# Editing a minibinder against a FAS1-like dehydratase domain

The target was a FAS1-like dehydratase domain-containing protein from a Chloroflexota bacterium.

Target sequence: MPDSIVTADMQAMIGREVDEGLSEVTTTGCRLFARAVGHTDPIFYDDAAARGRGYRGIVAPPGYLGTSVDHPERPSSGTIPTPITESHIPYRRILDAGSSYEYLQPVVAGDVIASRSQITRYEERIGSIGPMLITYHQTSYTRQDGTLVARMFGHVIHY

Starting minibinder: GLRVRIDKEPLPGDRIRVRVLVITPDGRVFESTVRLPLEPDQTLQVFVRLLPDGSVEVVIIVR

Folding the sequences together gives this model.
């Protein structure tokens, strides 16, 4: 019988939330992100245009949920816990293999976004290049008034 | 709201397959698949642009 590499300690981590800290959505951040990706809609650049369309301010483009407020020498609680550092796991290559985003409410310049993440499950699988460990996780994004603005569901492959 | 799914699968020879699925708020579905080299120490970012005519562009950046 094949032995699982998912330990009881790993299973105990399922559902434990990690506070990934705060991110500030800034006017410069919205504009730089929009320019880098190639968005042209004025709502990502021009406050008057965004407000004229009914938004609270310059809109954060899809994929931009702010810039971390962390000091570089005092890191946040970090990202979702990864199993790669466990000595018993033989896989050393890692791929951030999937993400599904749901954008539930507009996010605008001036918003402060809190994110909280958790591991939801593990899966051991034989892929096209051999055995893999897949870690599934999710993140909730809330703005300063407590409103849920986005959710992400993702998975990471160790191989 | 807008839903974006990005799937990446490792392939032999330091390559990956990227599949992007976008579901617009009105339920339209867009899908794109590409293969590209990605060395173990590189990262890949995938972004989605929803264009004014209702179409979708996928932007892939390798760093």
């Amino acid at each position: 019988m094949p032995d699982s590499i998912v330990t009881a300690d790993m299973q105990a981590m399922i559902g434990r939330e990690v506070d990934e800290g705060l991110s500030e959505v800034t006017t410069t951040g919205c504009r730089l992100f929009a320019r880098a990706v190639g968005h042209t809609d004025p709502i990502f650049y021009d406050d008057a245009a965004a407000r004229g369309r009914g938004y609270r301010g310059i809109v954060a483009p899809p994929g931009y949920l702010g810039t971390s407020v962390d000091h570089p020498e005092r890191p946040s609680s970090g990202t979702i816990p990864t199993p790669i550092t466990e000595s018993h796991i033989p896989y050393r290559r890692i791929l951030d293999a999937g993400s599904s985003y749901e954008y539930l409410q507009p996010v605008v310049a001036g918003d402060v976004i809190a994110s909280r993440s958790q591991i939801t499950r593990y899966e051991e699988r034989i892929g096209s290049i051999g055995p893999m460990l897949i870690t599934y996780h999710q993140t909730s994004y809330t703005r300063q008034d407590g409103t849920l603005v986005a959710r992400m569901f993702g998975h990471v492959i160790h191989y | 709201g807008l839903r974006v799914r990005i799937d990446k699968e490792p392939l032999p020879g330091d390559r990956i397959r990227v599949r992007v699925l976008v579901i617009t708020p009105d339920g339209r579905v867009f899908e794109s698949t590409v293969r590209l080299p990605l060395e173990p120490d590189q990262t890949l970012q995938v972004f989605v642009r929803l264009l004014p005519d209702g179409s979708v562009e996928v932007v892939i950046i390798v760093r």

Every structure and every statement about binding below came from computation, and none from laboratory measurement.

## Trial 1: I61Y

The starting design served as the parent, the best design so far, against which an edit was judged. It had no reliable position on the target, so no contacts could be assigned to I61, in the binder's fifth strand. This trial replaced the isoleucine with tyrosine.

The modelled interaction stayed about the same, and the parent was kept. Tyrosine offered an aromatic ring and a hydroxyl group, but the binder still did not settle on a site.

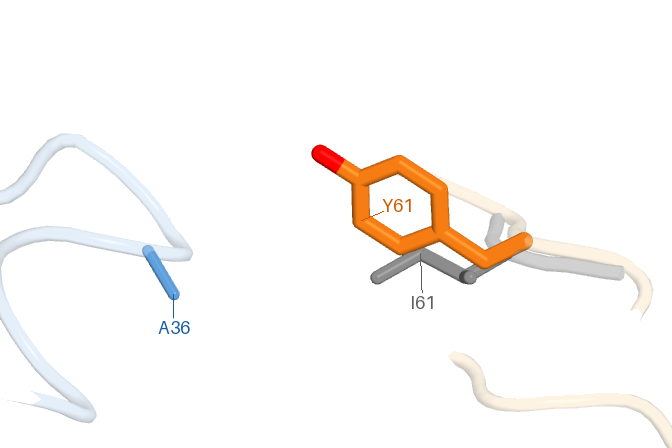
The binder's I61Y edit is shown near target A36, with the old side chain in gray, the new one in orange and the target in blue. Only one of the repeated predictions is pictured each time, with dashes for its possible hydrogen bonds; a bond that most other predictions lack is treated as absent in the text.

## Trial 2: R49P

R49, in the binder's fourth strand, had no assignable partner and was changed to proline.

The modelled interaction got weaker, and the edit was dropped. The variant's placement was uncertain, so contacts could not explain the loss. Proline removes arginine's long, charged side chain and also lacks the backbone NH used in strand pairing, and either difference could have mattered.

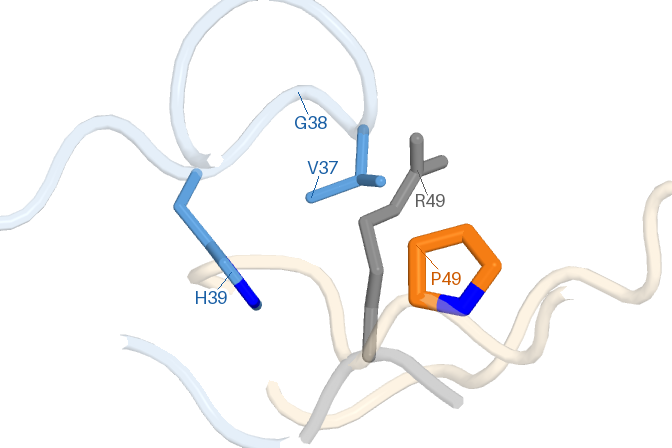
The binder's R49P edit is shown with target V37, G38 and H39.

## Trial 3: L2K

L2 lay near the beginning of the binder's first strand, with its contacts likewise undefined. It was replaced by lysine.

This weakened the modelled interaction, so leucine stayed. No dependable binding arrangement emerged. One possibility was that the position suited a hydrophobic side chain better than a flexible, charged one that is costly to take out of water.

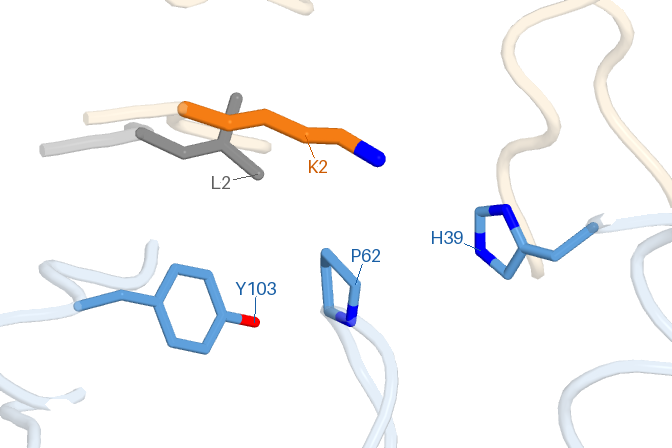
The binder's L2K edit is shown with target H39, P62 and Y103.

## Trial 4: L2R

The same leucine, still without known partners, was changed to arginine, whose positive charge is spread over a flat guanidinium group.

Again the modelled interaction was weaker, and the parent remained. The variant could not be placed with confidence. Since lysine and arginine had each been tested alone, their shared result suggested that position 2 disfavored a long, positively charged residue.

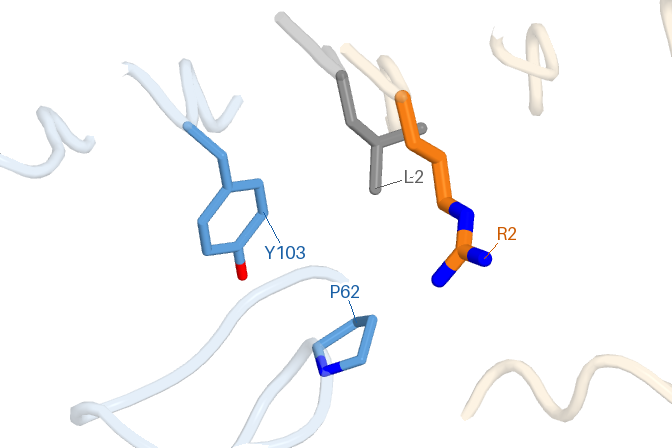
The binder's L2R edit is shown with target P62 and Y103.

## Trial 5: D7E and K8L

Two neighbors in the binder's first strand, neither with established contacts, changed together. D7E lengthened an acidic side chain by one carbon, and K8L exchanged a positive charge for a branched hydrocarbon.

The pair gave a weaker modelled interaction and was discarded. With the binder's position still unresolved, there were no contacts to interpret, and the loss could not be divided between the edits.

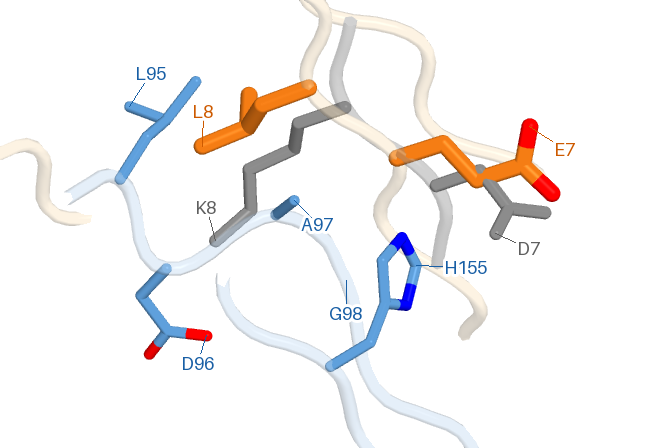
The binder's D7E and K8L edits are shown with target L95, D96, A97, G98 and H155.

## Trial 6: G1R and R3D

G1R put an arginine at the binder's flexible amino terminus, while R3D reversed a charge in the first strand. Neither original residue had a defined partner.

The modelled interaction weakened, and both edits were left behind. No trustworthy complex was obtained. The rearranged charges might have suited the target less well, but that remained conjecture.

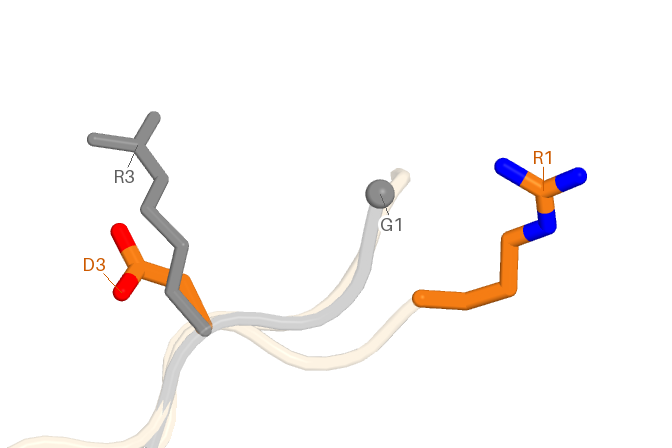
The binder's G1R and R3D edits are shown with the old binder laid onto the new pose and no target residue near enough to draw.

## Trial 7: R5L and K8A

R5 and K8, both in the binder's first strand and both lacking assignable contacts, became leucine and alanine. Together the edits removed two positive charges.

A weaker modelled interaction followed, so the parent was retained. The binder again found no convincing site. Making this strand less polar had not helped, although the effect of each edit alone was unknown.

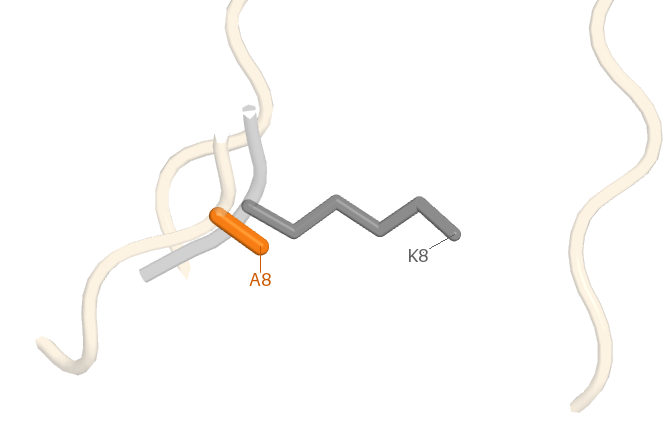
The binder's K8A edit is shown with the old binder laid onto the new pose and no target residue within drawing range.

## Trial 8: V4Q and R49Y

V4Q placed a polar amide in the binder's first strand, and R49Y placed an aromatic ring in its fourth. What the old residues touched was undetermined.

The modelled interaction became weaker, and neither edit was kept. The uncertain placement offered no explanation. Valine favors strand conformations more than glutamine does, so its loss might have contributed, as might the loss of R49.

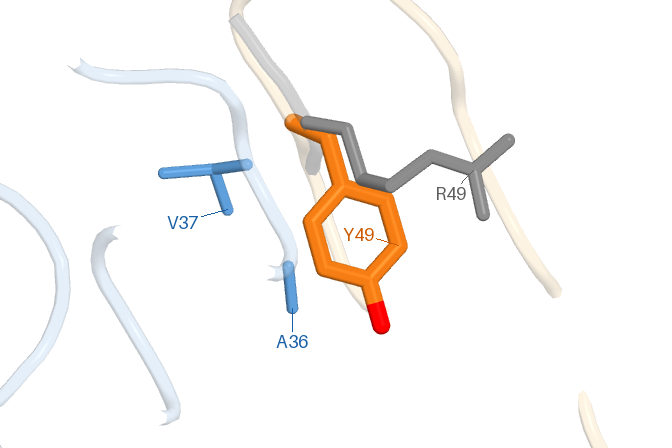
The binder's R49Y edit is shown with target A36 and V37, with the old binder laid onto the new pose.

## Trial 9: P10L, P40I and R49Q

This trial replaced the binder's P10 in the first strand with leucine, P40 in a loop with isoleucine, and R49 with glutamine. None of the three had known contacts.

Together they weakened the modelled interaction and were rejected. The variant had no reliable pose, and removing two prolines might have loosened the backbone. Every variant lacking R49 had now fared worse, although only R49P had tested that position alone.

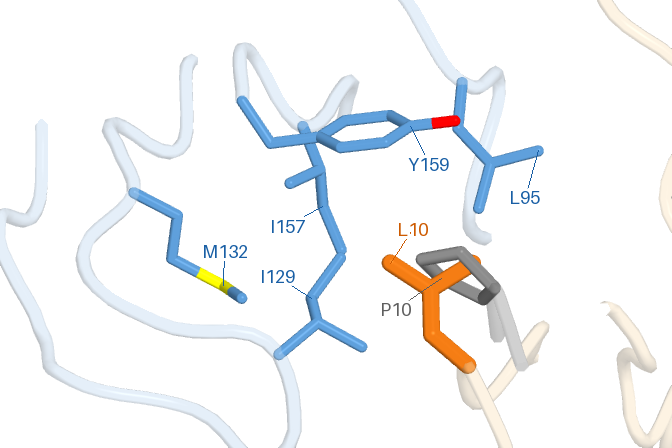
The binder's P10L edit is shown with target L95, I129, M132, I157 and Y159.

## Trial 10: K8I and V59A

K8I introduced a branched hydrophobic residue into the binder's first strand, and V59A shortened a side chain in the fifth. Neither old residue could be matched to a target partner.

The modelled interaction came out weaker, leaving the starting design as the parent. The binding site was still unclear. Leucine, alanine and isoleucine at position 8 had all appeared in poorer variants, hinting at a role for lysine, but each had come with another edit.

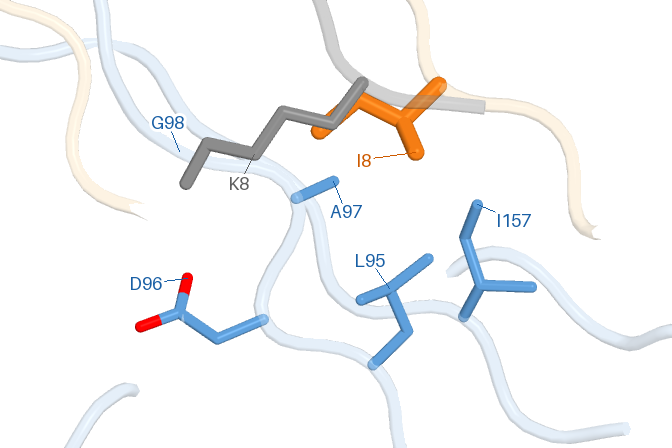
The binder's K8I edit is shown with target L95, D96, A97, G98 and I157.

## Trial 11: R5H and P12Q

R5H exchanged a long, charged side chain in the binder's first strand for a compact imidazole ring. P12Q replaced a proline in the following loop with glutamine. Neither old residue had defined contacts.

The modelled interaction got stronger, and this variant became the parent. The binder now took up a credible position on the target. H5 lay against target S100 and hydrogen-bonded to it, while Q12 bonded to the backbone of target S128 and rested on I129, both in a loop.

Histidine plausibly suited the small, polar serine because it could offer both a flat face and a hydrogen bond at short range. Since the edits arrived together, neither could take the credit alone.

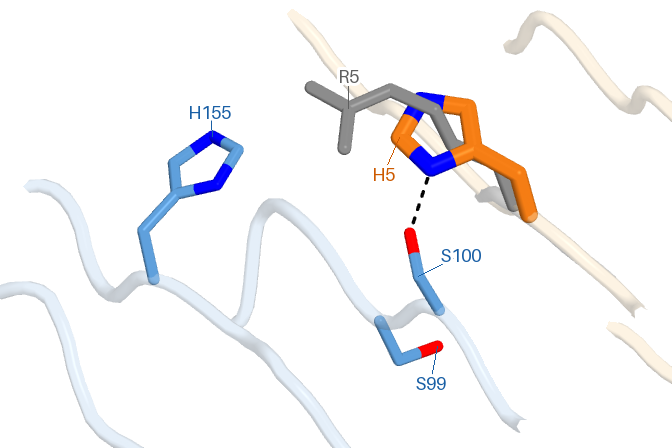
The binder's R5H edit is shown with target S99, S100 and H155.

## Trial 12: I6M

In the binder's first strand, I6 formed a backbone-to-backbone hydrogen bond with target S99, as paired β-strands do. It was changed to methionine.

The modelled interaction became far weaker, and I6 was retained. The binder lost its well-defined placement. Methionine can form the same backbone bonds, so the contact alone did not explain the result. Isoleucine branches at its β-carbon and favors an extended chain, and it may have held the strand in shape or supported the binder's core better than flexible methionine could.

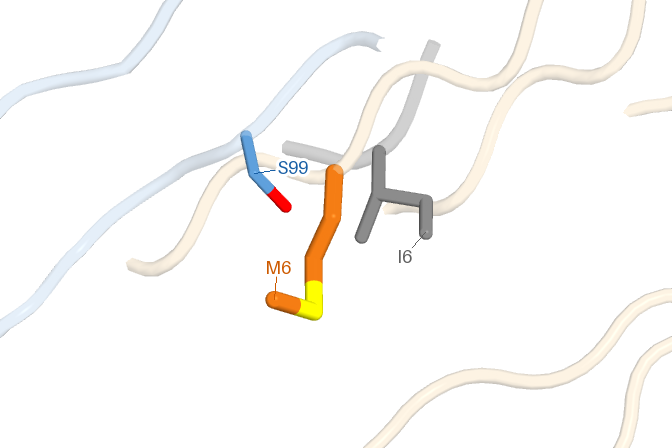
The binder's I6M edit is shown with target S99.

## Trial 13: V48I

V48, in the binder's fourth strand, only grazed the target's loop residues H39 and P62. Isoleucine added one carbon while keeping the β-branch.

This strengthened the modelled interaction, and the edit was carried forward. I48 packed against target P62 and made a backbone hydrogen bond to H39, although elsewhere binder P10 lost its contact with target M132. The longer side chain probably closed a small gap beside the nonpolar proline ring without disturbing the strand.

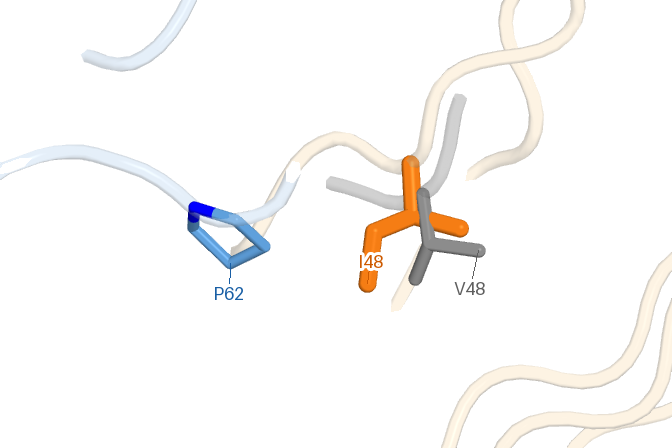
The binder's V48I edit is shown with target P62.

## Trial 14: G1S

The binder's terminal G1 made only glancing contact with target Y103. It was replaced by serine.

The modelled interaction grew stronger, and S1 joined the parent. The serine hydrogen-bonded to target E102 and leaned on L104. Farther away, binder P40 gained packing against target R93. A small hydroxyl group is a good partner for glutamate's carboxylate, so serine likely helped secure the end of the chain.

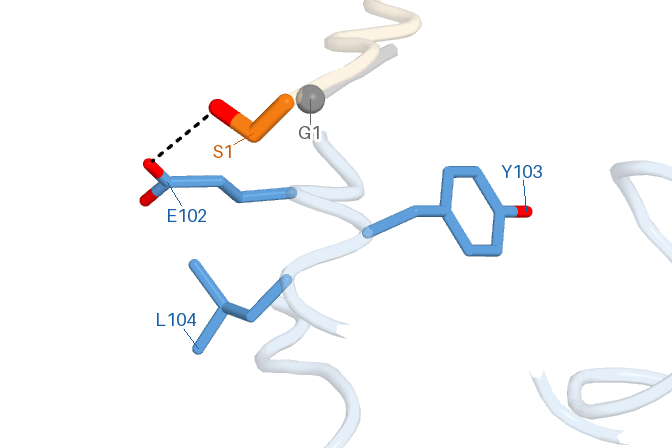
The binder's G1S edit is shown with target E102, Y103 and L104.

## Trial 15: I61Y

The edit from the first trial was repeated in the current parent, where binder I61 just brushed A36 in a target helix.

The modelled interaction was essentially unchanged, so the edit was not adopted. Y61 reached the backbone of target A36 with a hydrogen bond, and binder L50 gained packing on target H39 and P62. However, binder R49 lost its packing on target H39, and binder V59 lost its contact with target V37. These gains and losses may have cancelled, which illustrated why a new hydrogen bond need not improve an interface.

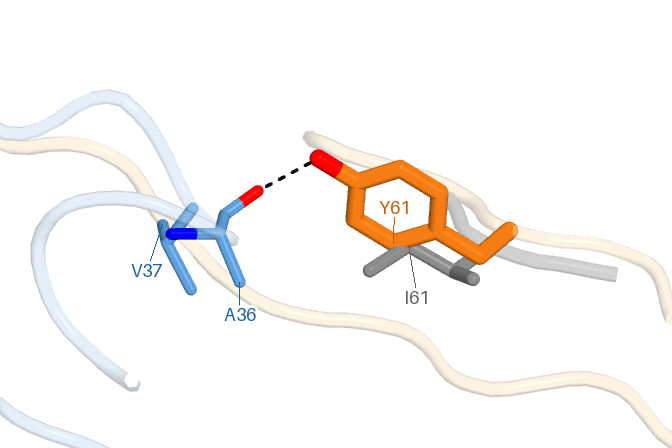
The binder's I61Y edit is shown with target A36 and V37.

## Trial 16: H5R and V59H

Binder H5, which packed against and hydrogen-bonded to target S100, was returned to arginine. Binder V59, which rested on target V37, became histidine.

The result was a far weaker modelled interaction, and both edits were discarded. The binder could no longer be placed reliably. Arginine may have been too long for the close fit at S100, in keeping with the uncertain placement of earlier R5 designs. Equally, a polar ring at position 59 may have spoiled a hydrophobic contact, and the trial could not separate these explanations.

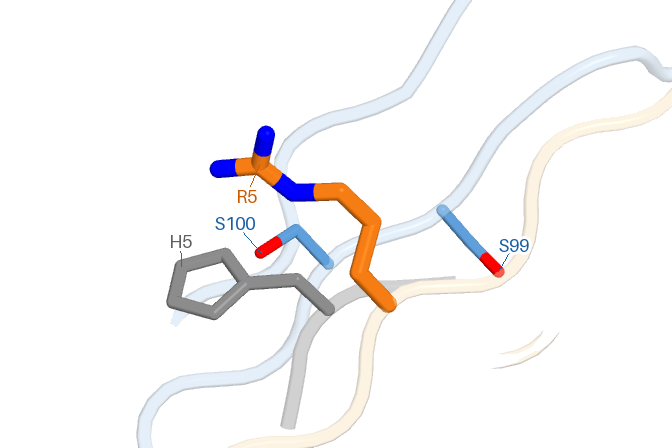
The binder's H5R edit is shown with target S99 and S100.

## Trial 17: Q12P, L44V and I61Y

Q12P restored proline where the binder's glutamine had bonded to the backbone of target S128 and packed on I129. L44V shortened a fourth-strand residue with no consistent target contact. I61Y again replaced the isoleucine that skimmed target A36.

The modelled interaction got stronger, and all three edits were kept. P12 gave up the hydrogen bond but still packed on target I129, V44 lightly touched target L95, and Y61 bonded to the backbone of target A36. Elsewhere, binder P10 gained packing on target I157, L38 made a backbone hydrogen bond to target R93, and R49 bonded to the backbone of target G38. Binder I16 and V59 lost their packing on target L95 and V37, respectively.

A stiffer loop and a strand-favoring valine may have seated the binder better. I61Y had been neutral alone, so the gain probably involved one or both of the other edits. The result also showed that Q12 was not needed to hold the pose in this background.

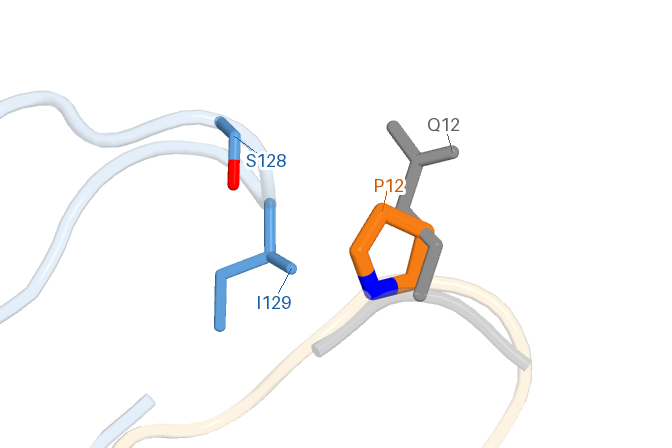
The binder's Q12P edit is shown with target S128 and I129.

## The final design

The design from trial 17 was the best overall. It differed from the start by G1S, R5H, L44V, V48I and I61Y, and its modelled interaction was far stronger, with a confidently predicted interface.

Final sequence: SLRVHIDKEPLPGDRIRVRVLVITPDGRVFESTVRLPLEPDQTVQVFIRLLPDGSVEVVIYVR

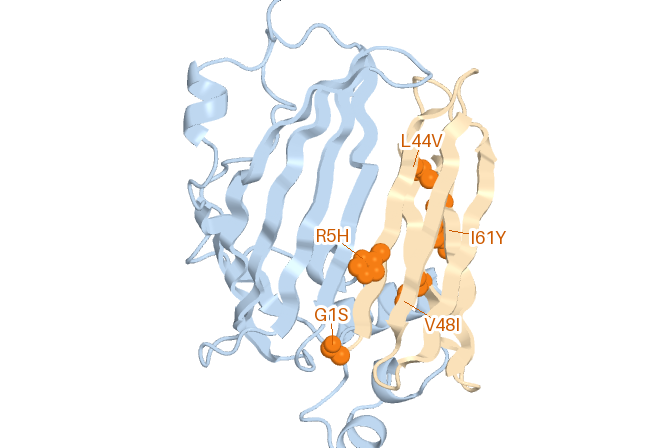
The final complex is shown with the target in pale blue, the binder in pale orange and the side chains that differ from the start as orange spheres.

## What this target wants from a binder

The predictions favored a binder strand paired with the target's strand from A97 to Y103. Binder L2, V4, I6 and K8 made backbone hydrogen bonds with target Y103, Y101, S99 and A97, respectively. Hydrophobic L2 and V4 also packed on Y103, and position 6 did best with β-branched isoleucine. Small or compact polar residues suited the strand's polar neighbors, with binder S1 at target E102 and H5 at target S100.

Toward the far end of that strand, the models favored K8 lying along target L95 and A97 while bonding to the backbone of D96. Binder P10 sat against the hydrophobic patch of target L95, I129, I157 and Y159, with P12 also on I129. Target R93 was held by a salt bridge from binder D14, a backbone bond from L38 and packing from P40.

A second predicted patch called for nonpolar side chains, with binder F47 on target F33 and V37, and I48 and L50 on target P62. Beside them, long hydrogen-bonding side chains reached the target's backbone, R49 at V37 and G38 and Y61 at A36, although tyrosine brought no gain alone.

The predictions argued most directly against methionine at binder position 6 and, in the starting background, against a positive charge at position 2 or proline at position 49. Replacing K8 with a nonpolar residue, or combining arginine at position 5 with histidine at 59, was also disfavored, though that evidence came only from combined edits.